The binder covers the exposed edge of a β-sheet on the Tctex-type 1-like dynein light chain from Psoroptidia, together with a neighboring helix and part of the sheet's face.

Target: MPEATMNNDEINSLAKNVIETVISNEPYKHSDVANWNDSICEQIVQRLIQLNGNHFKYIVSCSIVQKNGAGISATSRCYWNQSNDQYLNIRWENKHLHCIVHLFIVSL

Starting binder, 63 residues: RSVPISISILFLDEDLRPPALEIARENVRALTDDARGGYSASISVSGNRISVEITIYDDDDDN

Modelled complex:
Amino acid sequence: MPEATMNNDEINSLAKNVIETVISNEPYKHSDVANWNDSICEQIVQRLIQLNGNHFKYIVSCSIVQKNGAGISATSRCYWNQSNDQYLNIRWENKHLHCIVHLFIVSL
Amino acid sequence: RSVPISISILFLDEDLRPPALEIARENVRALTDDARGGYSASISVSGNRISVEITIYDDDDDN
Repeated sequence: MPEATMNNDEINSLAKNVIETVISNEPYKHSDVANWNDSICEQIVQRLIQLNGNHFKYIVSCSIVQKNGAGISATSRCYWNQSNDQYLNIRWENKHLHCIVHLFIVSL
Repeated sequence: RSVPISISILFLDEDLRPPALEIARENVRALTDDARGGYSASISVSGNRISVEITIYDDDDDN
């Protein structure tokens, strides 16, 4: 496959760009968080499809946590453990919150 | 006192539904492993999206 492995730095940058666009400097509002999570997941997937076409399947997980002394340390791995599956942990934050994206990229 | 955590998981293909659900369960475990005051968690599935809502309760010294 000439499209081969996606570049981690490029994926990290596009994910952070999506998060920045959706959340920006907004404070934590629990009523907005579900919508932000959904929008981030969808836009990241759209950007990945634009970048690499439909040569991969994706699982995107997005978590938002308020900065109030509570940290999150969730680490996820793809359990089907297909050879050469790609995983990224993308961390972003503003003054008020942390956003963590886990991206699982499956070649088919 | 409580700390809410909201997670969305999006998967593109039906054969990814089982591993996506496992990721949801893994996130609940990872985030609640240290929840000494207890926690509440729900996993909801709608189409190709999984919503995970977690509330971590404070195991503090209040009476």

The binder's first strand pairs with the target backbone at V60, C62 and I64, alongside target helix residues N37, D38, C41, E42 and V45. The binder's helix lies over target K57, I59, W80 and F104. All structures and binding changes here come from a prediction model, not from measurement. Mutations always refer to the binder, and the starting design is the first lead.

## Variant 1: L12→V/A20→V/E26→L

Loop residue L12 touches target V45 and pairs with the Y58 backbone. In the helix, A20 meets target I59 and E26 grazes Y79. Predicted affinity decreases sharply. V12 trades V45 for target K57 and Y58, while binder P19 and I23 lose I59. The larger V20 may crowd the helix off the sheet, though no mutation is isolated.

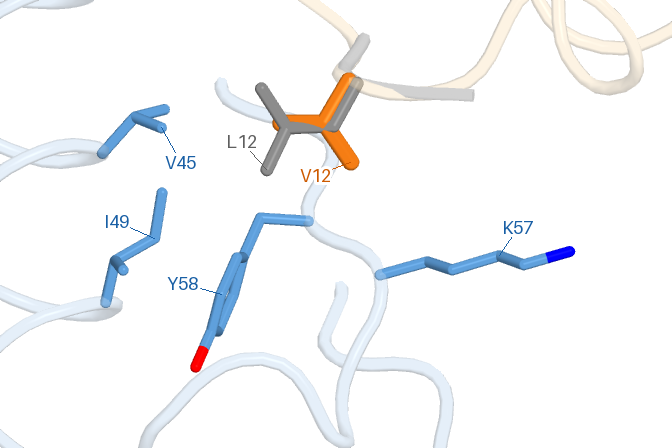
L12→V near target V45, K57 and Y58, with the old side chain gray, the new one orange and target residues blue. The close-ups each come from a single predicted structure, whose polar contacts are dashed; the text goes by what most predictions agree on, which may be fewer bonds.

## Variant 2: E22→R

Helix residue E22 only brushes target Y79. The charge reversal is predicted to be tolerated. R22 finds no steady partner, suggesting that this position is peripheral. The lead stands.

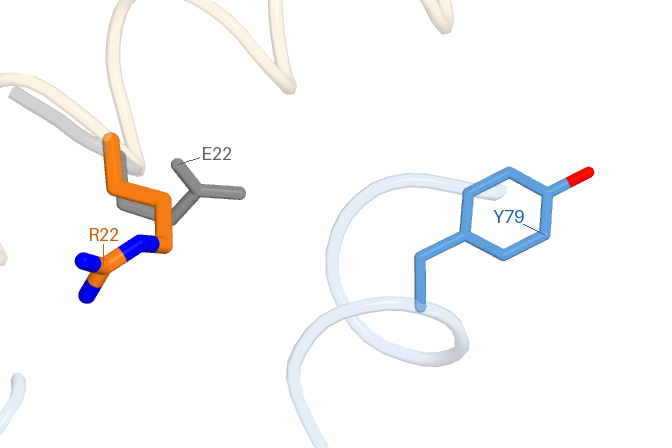
E22→R beside target Y79.

## Variant 3: A30→D

A30, farther along the helix, makes glancing contact with target T75. Predicted affinity is essentially unchanged. D30 just reaches target R77, probably too loosely for the opposite charges to matter.

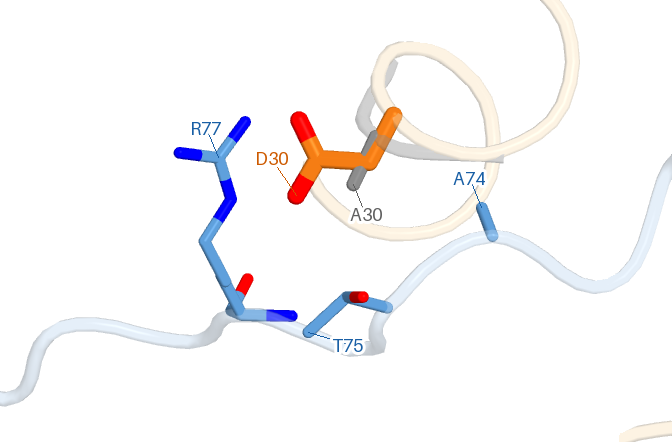
A30→D with target A74, T75 and R77.

## Variant 4: L16→I/E26→R/A30→R

Helix residue L16 rests against target K57, Y58 and I59, while E26 and A30 skim Y79 and T75. The combination is predicted to be damaging. R26 hydrogen-bonds to the target Y79 backbone and R30 meets R77, but I16 loses Y58. Isoleucine branches closer to the backbone and may fit less well, although the arginines could also be responsible.

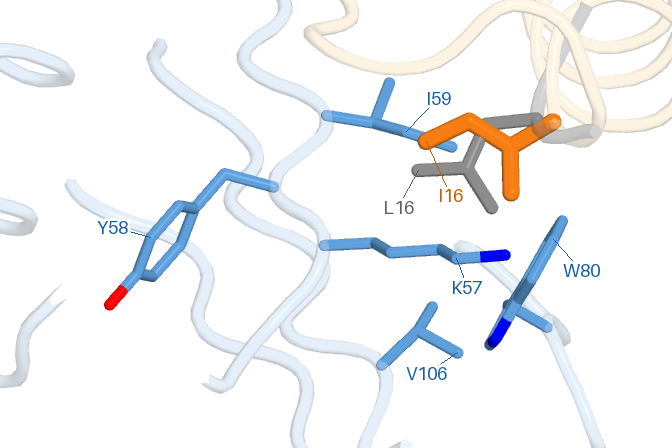
L16→I among target K57, Y58, I59, W80 and V106.

## Variant 5: S6→A/L16→F/E22→D

Strand residue S6 bonds through its backbone to target N37 and I64. L16 covers target K57 through I59, and E22 grazes Y79. Predicted affinity decreases. A6 keeps both bonds, whereas F16 exchanges Y58 for V106. The backbone bond from binder L12 to target Y58 and the salt bridge from binder D15 to target K57 disappear. The ring is a plausible cause, but is not tested alone.

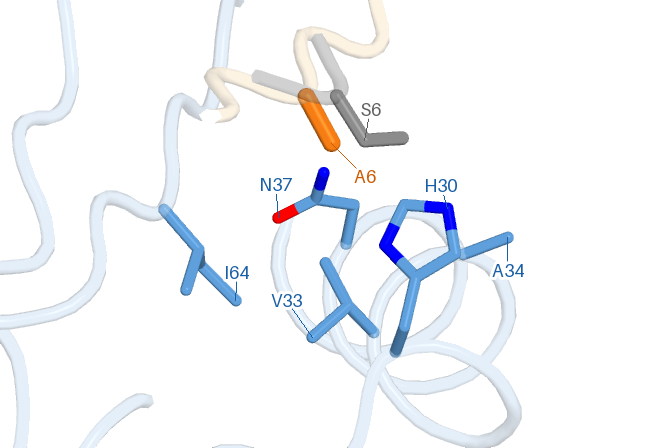
S6→A with target H30, V33, A34, N37 and I64.

## Variant 6: L12→R

L12 lies against target V45, its backbone bonded to Y58. Arginine is predicted to be tolerated, without displacing the lead. R12 loses the backbone bond but touches both V45 and I49, so its long aliphatic stem may compensate.

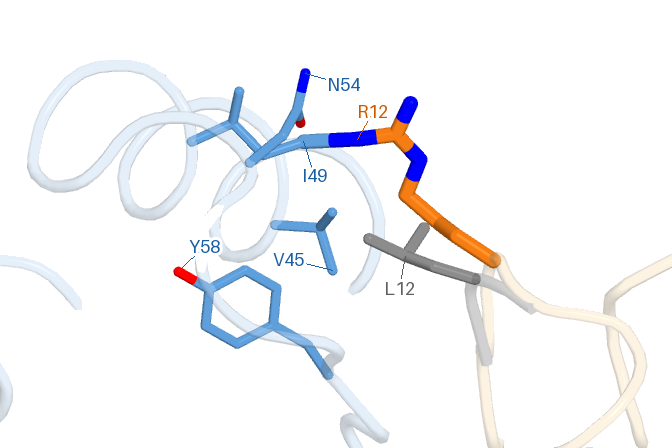
L12→R near target V45, I49, N54 and Y58.

## Variant 7: S8→A

Strand residue S8 contacts target N37, hydrogen-bonds to D38 and pairs with the C62 backbone. Predicted affinity holds steady. A8 gives up only the D38 bond, which implies that the hydroxyl contributes little.

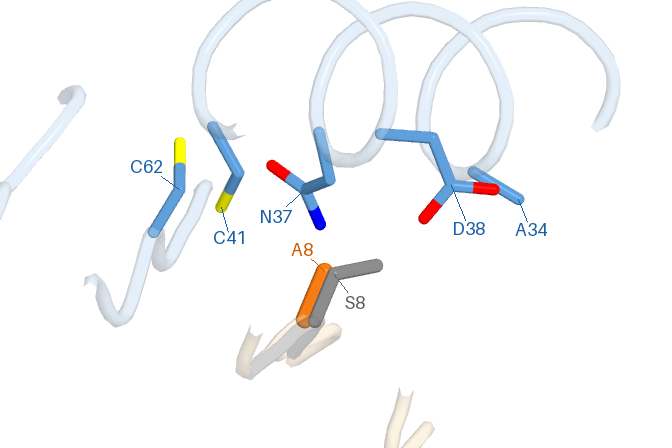
S8→A with target N37, D38, C41 and C62.

## Variant 8: L12→T

L12, just past the first strand, offers target V45 a purely nonpolar side chain and bonds to Y58 through its backbone. Threonine is predicted to be advantageous, and this variant becomes the current lead. T12 retains both interactions, rests against Y58 and adds a second hydrogen bond to its backbone. Its methyl and hydroxyl likely suit a spot where nonpolar surface adjoins exposed backbone. The gain comes despite losing the binder S6 pairing with target I64 and the binder D13 salt bridge to target K57.

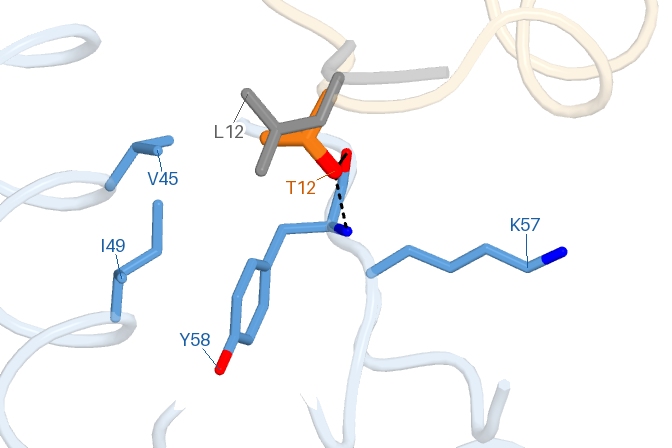
L12→T among target V45, I49, K57 and Y58.

## Variant 9: D15→S

D15, early in the helix, forms a salt bridge with target K57. Predicted affinity hardly moves. S15 hydrogen-bonds to K57 and binder D13 recovers its salt bridge, so the two acids may be able to substitute for each other.

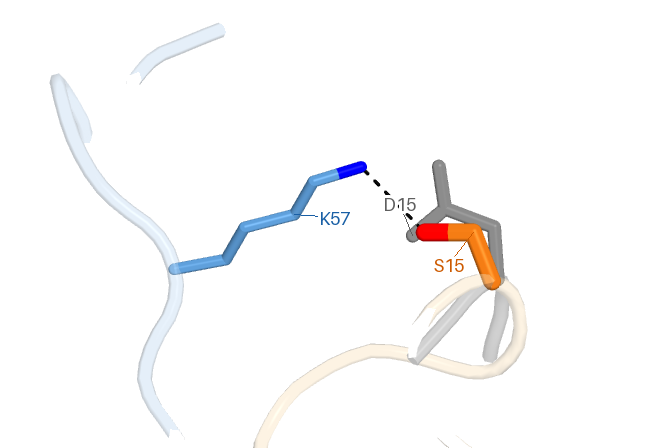
D15→S beside target K57.

## Variant 10: P4→G

P4, near the start of the first strand, leans on target H30. Glycine is predicted to be tolerated but is not carried forward here. G4 hydrogen-bonds to target Y28 and Q66, extending the strand pairing. Unlike proline, glycine has a backbone NH to donate, though its flexibility and the lost H30 contact may cancel the benefit.

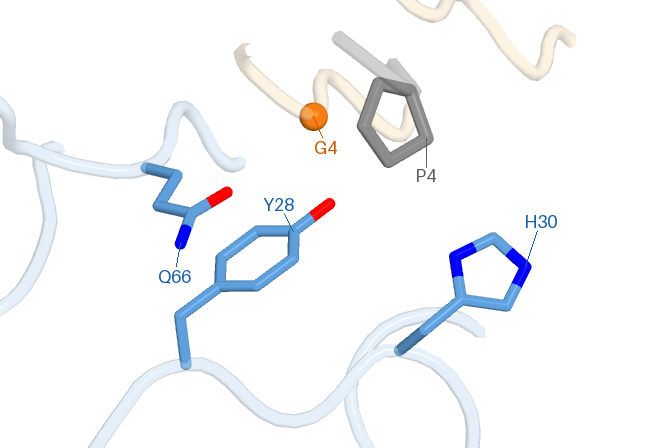
P4→G with target Y28, H30 and Q66.

## Variant 11: A20→G/L31→S/I56→T

Helix residues A20 and L31 touch target I59 and A74, and I56, in the third strand, grazes target I72. These mutations are predicted to be severely damaging. The model cannot place the binder with confidence, so new contacts cannot be read. All three remove nonpolar surface, and glycine disfavors helices, so both fold and interface may suffer.

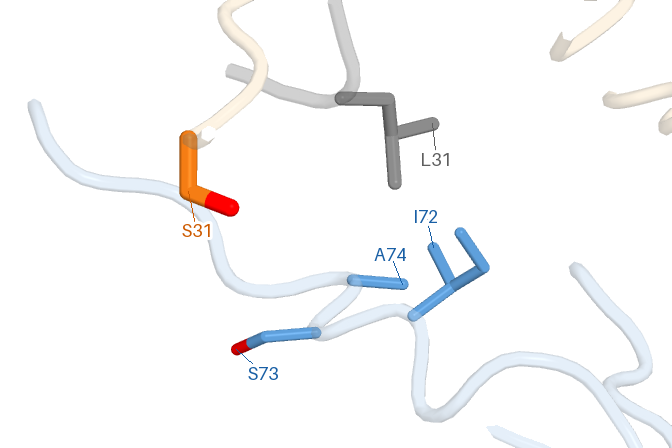
L31→S near target I72, S73 and A74, with the variant laid onto the earlier design's pose.

## Variant 12: V3→Q/P4→G/I9→V

Along the first strand, V3 skims target A70 and I72, P4 meets H30, and I9 touches S61. Predicted affinity increases, and all three mutations join T12 in the current lead. Q3 lies against target Q66 and N68 and hydrogen-bonds to the Q66 backbone. G4 again bonds to Y28 and Q66, and V9 keeps S61. Since P4→G alone changes little, the gain probably needs Q3 or V9, perhaps with Q3 securing the extended strand.

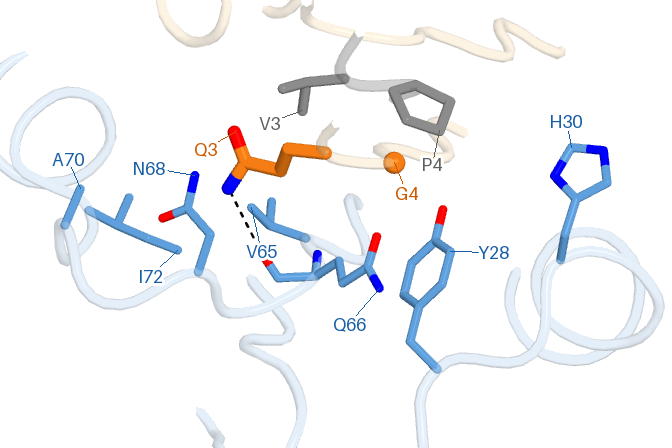
V3→Q/P4→G with target Y28, H30, Q66, N68, A70 and I72.

## Variant 13: I23→T

Helix residue I23 sits on the hydrophobic patch of target I59, W80 and F104. Threonine leaves predicted affinity about level, and the lead stays. T23 only brushes S61 and F104. The contacts do not explain why losing so much packing costs so little.

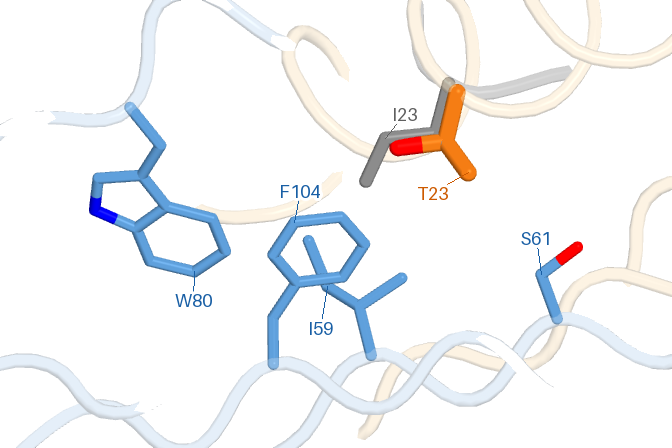
I23→T over target I59, S61, W80 and F104.

## Variant 14: L16→W

L16 nestles against target K57, Y58 and I59. On its own, tryptophan is predicted to be damaging. W16 reaches W80 and V106 but loses Y58, as I16 and F16 do. Binder A20 also loses target I59, binder I23 loses W80, and the K57 salt bridge passes from binder D15 to D13. Leucine's shape seems to seat the helix better than the alternatives tried.

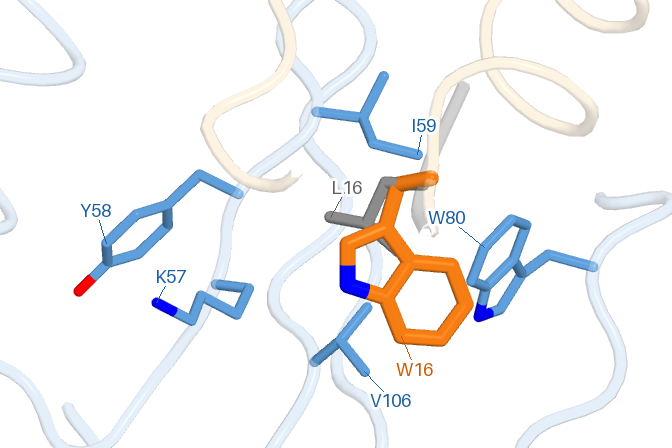
L16→W among target K57, Y58, I59, W80 and V106.

## Variant 15: D15→N/E22→D/I23→Y

D15 pairs with target K57, E22 grazes W80, and I23 covers I59, W80 and F104. The result is a decrease in predicted affinity. N15 and D22 have no steady partners. Y23 keeps F104 but turns toward target S61 and H102, hydrogen-bonding to S61, while binder N27 loses its own bond there. Crowding by tyrosine or the loss of the K57 contact could be responsible.

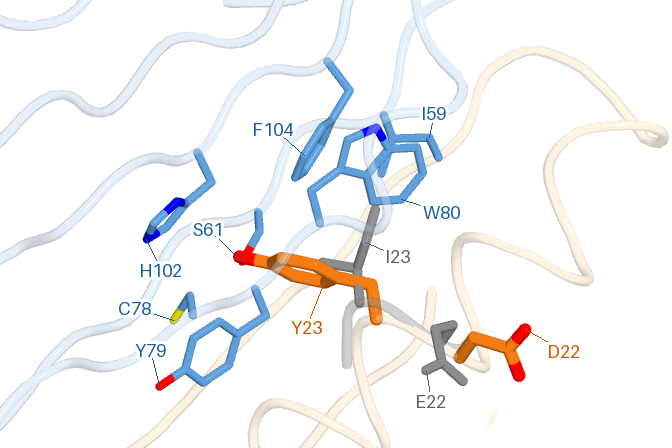
I23→Y/E22→D with target I59, S61, Y79, W80, H102 and F104.

## Variant 16: I7→V/L10→N/T12→D

I7 lightly contacts target N37 and S61 through S63. L10 lies against target C41 and E42 and pairs with V60, while T12 touches V45 and bonds twice to Y58. Together the mutations are predicted to be damaging. V7 changes little, N10 loses E42, and D12 keeps both Y58 bonds, so those bonds alone are not enough. Polar groups beside C41 and V45 may be costly to bury. The binder helix also loses some contact with target K57, Y58 and I59.

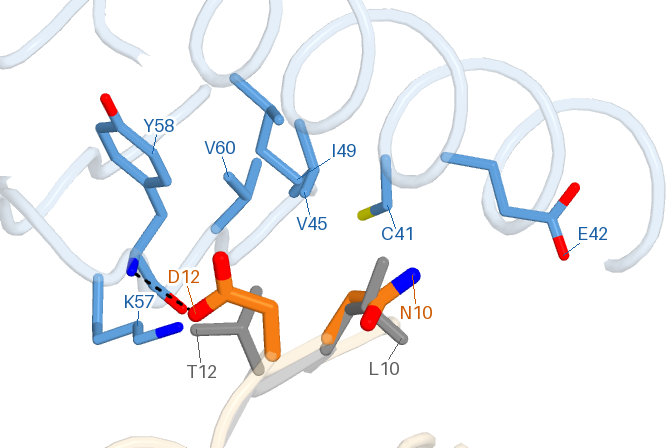
L10→N/T12→D near target C41, E42, V45, K57, Y58 and V60.

## Variant 17: R49→Y

R49, in the third strand, forms salt bridges with target D38 and E42. Tyrosine is predicted to be tolerated, and the lead is kept. Y49 rests against D38 and hydrogen-bonds to its backbone, which may replace the charge pairs.

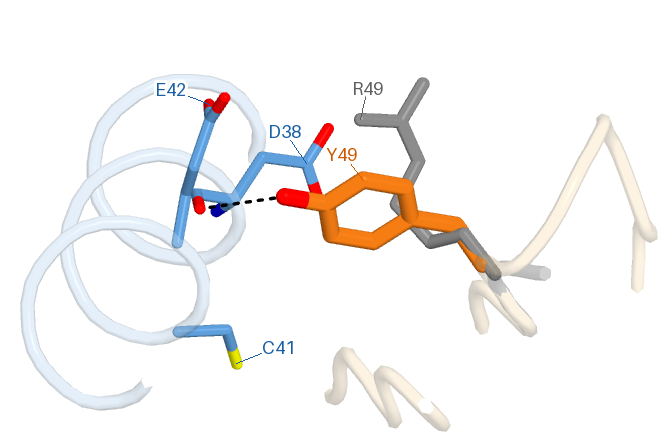
R49→Y with target D38, C41 and E42.

## What the predictions favor

The best design is variant 12, carrying V3→Q/P4→G/I9→V/L12→T. Its modelled interface is confident, and its predicted affinity exceeds that of the start.

Final binder: RSQGISISVLFTDEDLRPPALEIARENVRALTDDARGGYSASISVSGNRISVEITIYDDDDDN

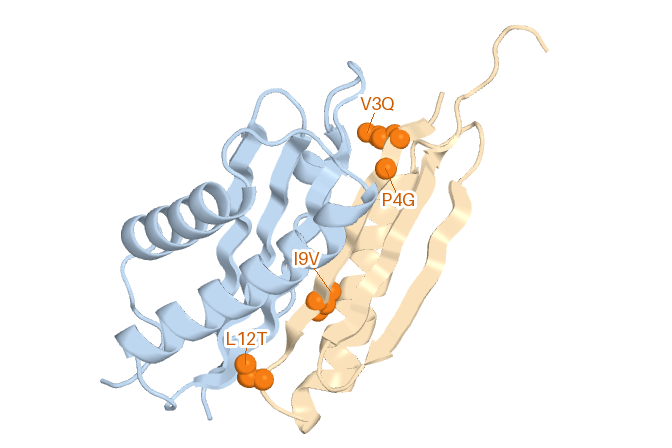
The final complex, with the target pale blue, the binder pale orange and side chains that differ from the start as orange spheres.

The predictions favor a binder strand that pairs along the target's sheet edge from Y58 to Q66. Threonine at binder position 12, combining contact with target V45 and an extra bond to Y58, is the only mutation predicted to be advantageous alone. Q3, G4 and V9 are supported as a group. L10 is best left nonpolar beside target C41, although the evidence comes from a combined variant.

On the binder helix, the model prefers leucine at 16 against target K57, Y58 and I59, and probably alanine at 20. Target K57 appears to want a nearby acid or hydrogen-bond partner, at binder position 13 or 15. Binder positions 8, 22, 23, 30 and 49 each accept a single substitution with little predicted change.

The clearest thing to avoid is a bulky aromatic at binder position 16. Less certain risks, seen only in combinations, are isoleucine at 16, tyrosine at 23, valine or glycine at 20, valine or aspartate at 12, and polar replacements at 10, 31 and 56.